Tuning a nanobody against an NlpC/P60 domain protein

The starting design is a nanobody of 119 residues that rests all three of its binding loops, the CDRs, against helices and loops of an NlpC/P60 domain-containing protein from unclassified Hyphomicrobiales. Every structure and binding change described here is a computational prediction, not an experimental observation.

Target sequence: MWGGRSAFGLDCSGLVQTALAACGIAAPRDSDQQESALGTALPLDARLRRGDLLFWAGHVGIVEDEATLLHANAFAMEVAREPLPRALARIAEKTPLRSIKRLGI

Starting nanobody: QVKLEESGGGLVQAGRSLRLSCAASEHTSGPLLIGWFRQAPGKERESVAVIVINVDGTSYADSVKGRFTISRDNAKKTLYLQMNSLKPEDTAVYYCAANRASRAGWTSWGQGTQVTVSS

The predicted pose of the binder on its target:
């Protein structure tokens, strides 16, 4: 989707950093630092909106719209768009959602 | 702690319908995910249908898509599975389950209700 200006093989936090940079927002490189520094934490049961950041241990994704999660596929080293309900259900099997961050833009 | 109790299973002829219910004990603030699983004899338990609370969205196994509908009634604290156009391969014990944000996997399970579809 976006990625024509990014290096091949973006990892998940690199994807977030690049997307925010395109909007003029500086973000740290690592997902742990992004989680601590970016946006306002929401309750884990909060209704998701476009632009929300979802954090798991060692992984981050962006809510592209209420139906789509945008994240980097570490296995294929590619940007991936996945149906949000399917992604959340699949990831929950392996690791809990750690935080939701909403940016003030 | 959430307690889950299924009902509505039974013997039904292929092509017919059943509606399963899952009553949840009091509260909590609510899970992130709630859903239905099934396990046929000698097979692994599989996901059938899931509601994702954060987006009020659903996810279905390919084998049931278009035939089954998951829904919930928050006032009654009840999860439903409407099963239409039932096939013999839908025969299984059906479980409702919930995932809490703070833990991996499905942490709360009902006792199961048997659904048997005869040809």

Residues are numbered sequentially along each chain, not by an antibody scheme. In CDR1, L33 lies against target A89. In CDR2, V52, V55 and S59 cover target L48, L84, P85 and L88, while N54 hydrogen bonds to a target loop. In CDR3, A101 and A104 meet target L44 and T95, and G105 and W106 hydrogen bond to target A92 and E93.

Each candidate is compared with the parent sequence, the best design so far. Substitutions are always in the nanobody.

What do L32W, S102V and G105F do to the starting design? L32 grazes target L44 and L97, S102 grazes target P96, and G105 shares a backbone hydrogen bond with target A92.

Result: Predicted binding is weaker, and the model cannot place the nanobody reliably. All three side chains grow, so crowding is plausible.

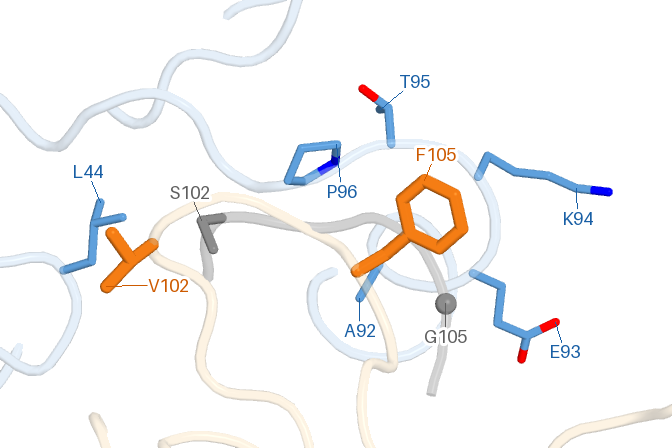
G105F and S102V near target A92, E93 and P96, with old side chains gray, new ones orange and target residues blue. These views use one predicted model apiece and draw its polar contacts as dashes; the text follows the consensus of the predictions, so the two can differ.

How about G57A with G105Y? G57, in CDR2, only brushes target P85, while G105 bonds to the backbone of target A92.

Result: Predicted affinity decreases, with no dependable pose. Both losing candidates replace G105, which suggests little room beside the target helix, although neither changes it alone.

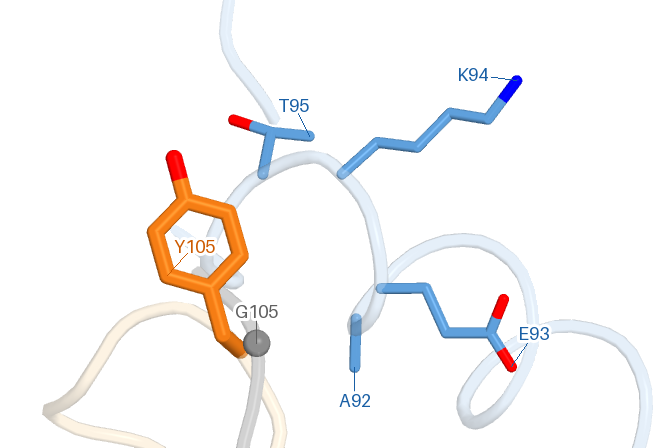
G105Y beside target A92, E93, K94 and T95.

What happens with N54S and G57T, both in CDR2? N54 hydrogen bonds to the backbone of target L44, A46 and L48 and rests on L48. G57 has only its light contact with target P85.

Result: Predicted binding is improved, and this becomes the parent sequence. S54 keeps the bond to target A46 and forms one with R47. T57 hydrogen bonds to the backbone of target E66 and nestles against E66, A67 and P85. Elsewhere, A101 gains target L97, V55 loses target L84, and nanobody K65 comes near the like-charged target R86. Threonine's hydroxyl and methyl seem suited to this partly polar patch, but the substitutions share the credit.

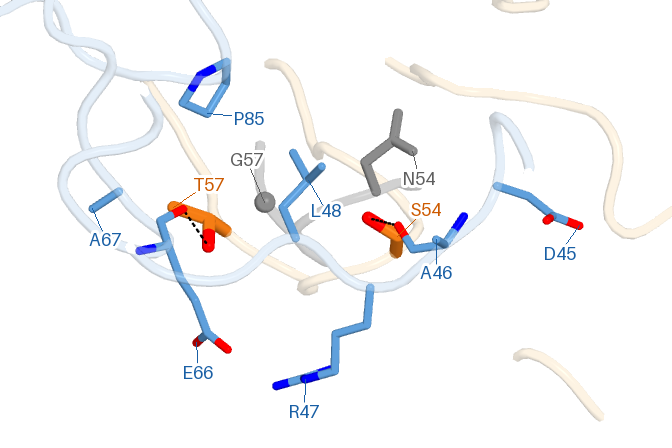
N54S and G57T with target A46, R47, E66, A67 and P85.

Next, what of T57G with A101L? T57 holds the E66 patch just described. A101 touches target L44 and L97 and bonds to L97 backbone to backbone.

Result: Predicted binding is much weaker, and the placement is uncertain. Glycine cannot supply threonine's side-chain contacts, and leucine may be too large where the backbones meet.

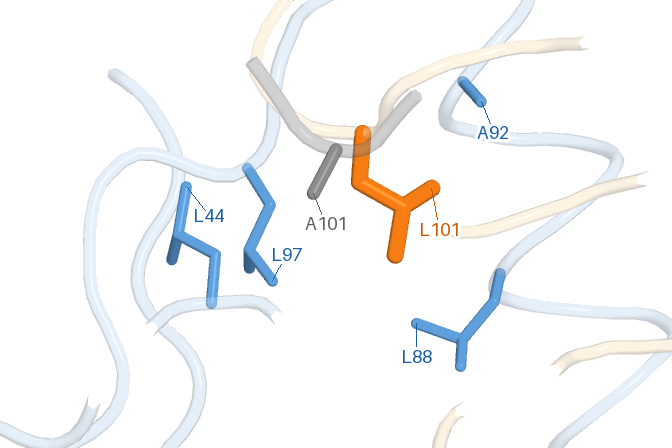
A101L among target L44, L88, A92 and L97.

How do S29Y and G105N fare? S29, in CDR1, has no consistent target contact, and G105 retains its bond to target A92.

Result: The calculation strongly disfavors the pair and settles on no pose. Asparagine is smaller and more polar than the aromatics tried at 105, so any side chain may be awkward there, though Y29 could also contribute.

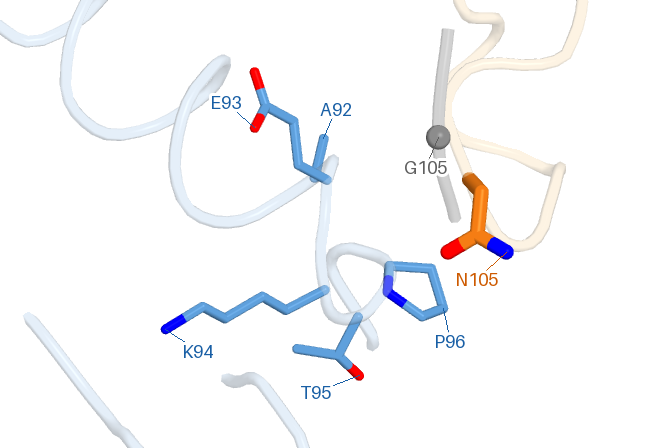
G105N next to target A92, E93 and T95.

What about S29N with N99T? S29 makes no lasting contact, and N99, in CDR3, just reaches target A92.

Result: Predicted affinity falls sharply, leaving no trustworthy pose. Such sparse contacts do not explain the loss.

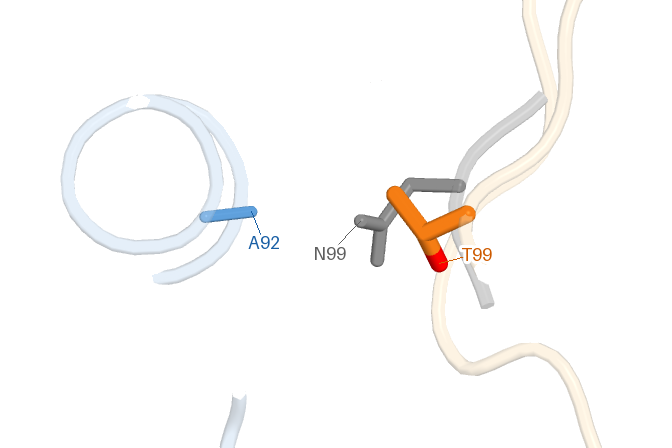
N99T with target A92.

What comes of L32F and N99I? L32 skims target L44, L88 and L97, and N99 skims target A92.

Result: Predicted binding is greatly reduced, and the model is unsure of the complex. Phenylalanine may fit poorly among the target leucines, or N99 may help shape CDR3.

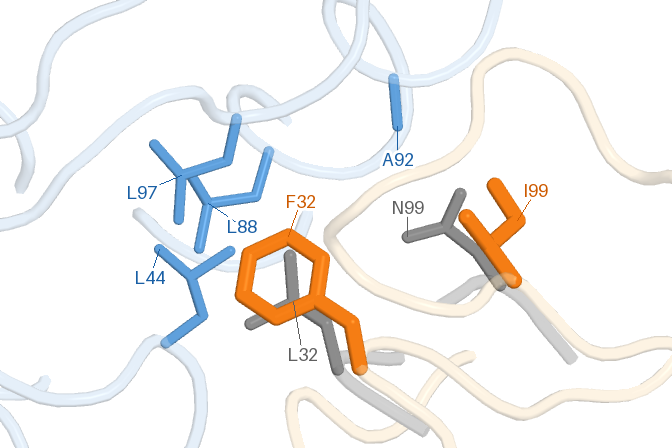
L32F and N99I near target L44, L88, A92 and L97.

What if N99V is paired with A101S? N99 is marginally in touch with target A92, while A101 contacts target L44 and L97 and bonds to the latter's backbone.

Result: Predicted binding is far weaker. V99 sits against target A92, but S101 keeps only L44, losing both the contact and the bond with L97. A hydroxyl may suit this greasy spot poorly, and every candidate replacing N99 has also lost.

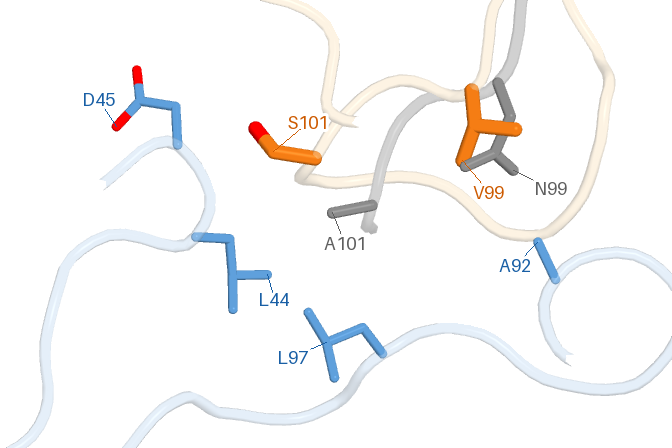
A101S and N99V with target L44, A92 and L97.

How does the model treat L33F, S59L and A101I? L33 rests on target L88 and A89, S59 on target P85, and A101 on target L44 and L97.

Result: Predicted affinity decreases steeply, and no pose is well supported. Each substitution adds bulk at an existing contact, which probably overfills the interface.

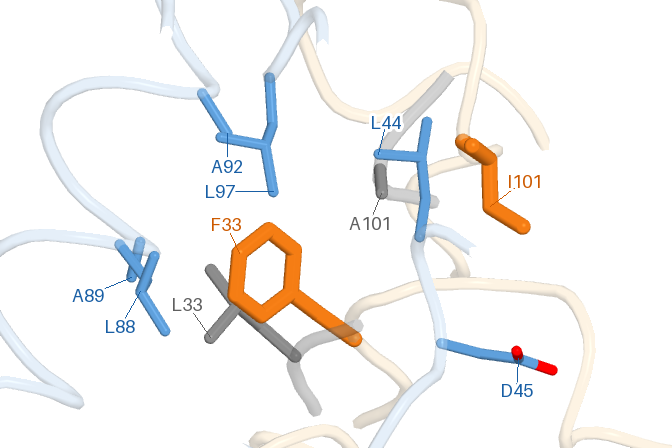
L33F and A101I near target L44, L88, A89 and L97.

What is the effect of S54D with A104I? S54 hydrogen bonds to target A46 and R47, and A104 lies against target T95.

Result: This candidate is heavily disfavored by the calculation, with its position unresolved. Aspartate cannot donate a hydrogen bond as serine does, and it brings negative charge near target D45. The branched I104 may also fit badly.

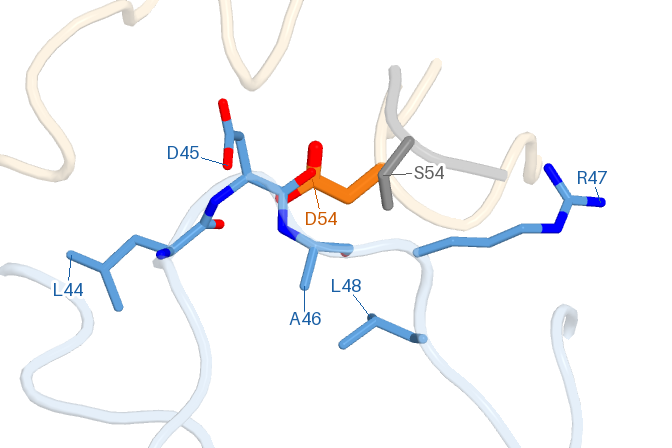
S54D laid onto the earlier design's pose, beside target D45, A46 and R47.

Where do T58A and A104R lead? T58 lightly touches target P85, and A104 contacts target T95.

Result: Predicted binding is stronger, and both substitutions enter the parent sequence. A58 still only brushes P85. R104 hydrogen bonds to the backbone of target E93 and lies along E93 and K94, while L32 settles onto target L88. Arginine's reach and hydrogen bond donors suit the exposed carbonyls at a helix end, making it the likelier contributor, though it is not tested alone.

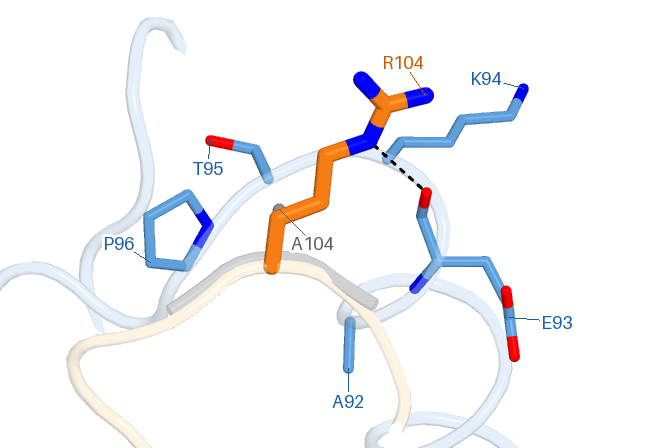
A104R with target E93, K94 and T95.

What do P31I, I53K and R103Y bring? Neither P31 nor I53 contacts the target consistently, and R103 grazes target P96.

Result: Predicted affinity increases, and all three are carried forward. I31 brushes target D45, K53 has no regular partner, and Y103 still grazes P96. The backbone of G30 gains a hydrogen bond to target D45, while A101 loses its packing against target L97 but keeps the backbone bond. Removing proline may let CDR1 adjust, but the new side chains' contacts explain little.

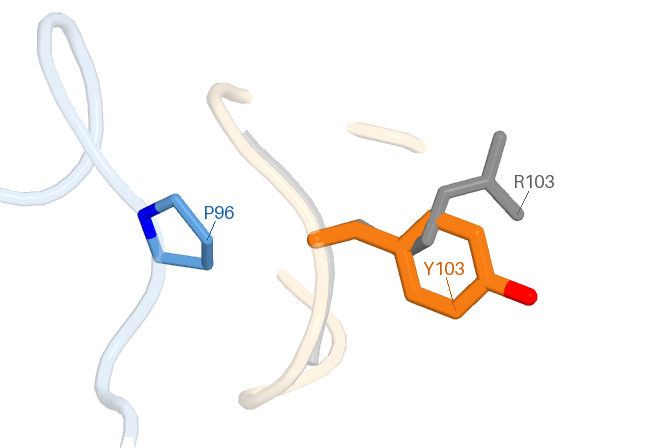
R103Y beside target P96.

How do L32S, A101G and S102I compare? L32 now leans on target L88 and L97. A101 touches target L44 and bonds to L97, and S102 skirts target L44, P96 and L97.

Result: Predicted binding is much reduced, without a reliable pose. Serine and glycine remove nonpolar surface facing the target leucines, a likely cost, and I102 may add crowding.

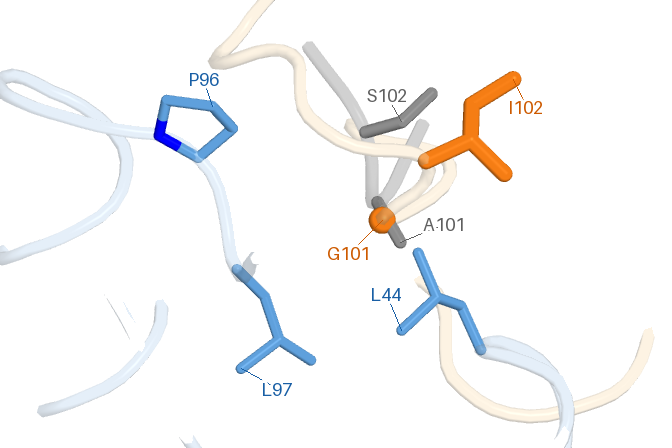
A101G and S102I near target L44, P96 and L97.

What follows from V50A, T57V and G105L? V50 contacts target P85, T57 bonds to target E66 while touching A67 and P85, and G105 bonds to target A92.

Result: The calculation strongly disfavors the set and leaves the docking in doubt. Valine has threonine's shape without its hydroxyl, alanine offers less cover for P85, and G105 again gains a side chain. Any of these could be responsible.

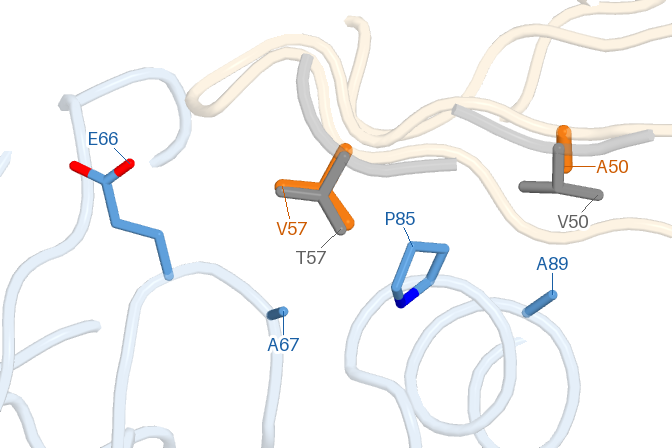
T57V and V50A with target E66, A67 and P85.

What about S29K, S54F and G105V? S29 now brushes target D45, S54 bonds to target A46 and R47, and G105 pairs with target A92.

Result: Predicted binding is far weaker, and no placement is convincing. Phenylalanine and valine plausibly obstruct close approaches to the target backbone, outweighing any attraction between K29 and target D45.

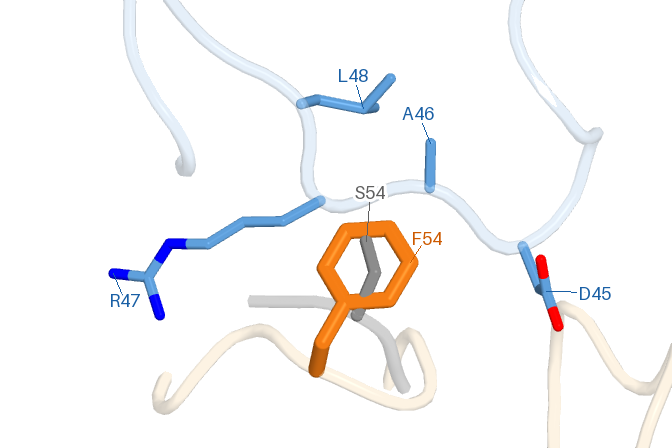
S54F against target D45, A46, R47 and L48.

How do V55A, T57I and R104A play out? V55 touches target R47, L48 and E66. T57 bonds to the backbone of target E66, and R104 to that of target E93.

Result: Predicted affinity drops substantially. A55 retains only a faint contact with R47. I57 still covers target E66, A67 and P85 but lacks the hydrogen bond, and A104 returns to target T95 without the E93 bond. The lost bonds and thinner packing probably act together.

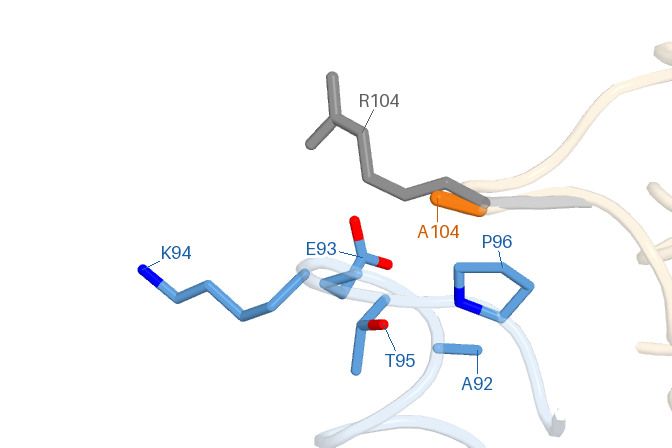
R104A near target E93, K94 and T95.

The best design overall carries P31I, I53K, N54S, G57T, T58A, R103Y and A104R. Its predicted binding is far stronger than that of the starting design, and its interface is modelled with confidence.

Final nanobody: QVKLEESGGGLVQAGRSLRLSCAASEHTSGILLIGWFRQAPGKERESVAVIVKSVDTASYADSVKGRFTISRDNAKKTLYLQMNSLKPEDTAVYYCAANRASYRGWTSWGQGTQVTVSS

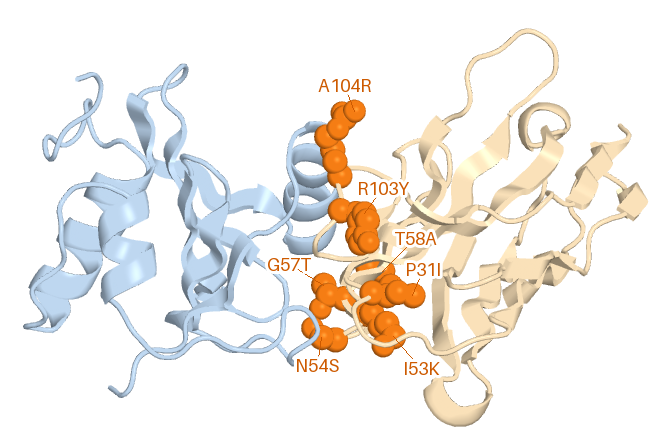
The final complex, with the target pale blue, the nanobody pale orange and side chains that differ from the start as orange spheres.

The predictions favor a binder that combines modest nonpolar side chains with hydrogen bonds to the target's backbone. Nanobody L32, L33, V50, V52, V55 and A101 cover the patch formed by target L44, L48, L84, P85, L88, A89 and L97, with S59 also on P85. Around it, the favored choices are small hydroxyl residues at 54 and 57, facing target A46, R47 and E66, and arginine at 104, joining W106 at target E93. The backbones of G30, A101 and G105 bond to target D45, L97 and A92.

The calculations argue against replacing G105, A101 or N99, putting aromatics at 32 or 33, placing bulk or negative charge at 54, and losing the hydroxyl at 57. Since every candidate combines substitutions, these are patterns in the predictions rather than isolated effects.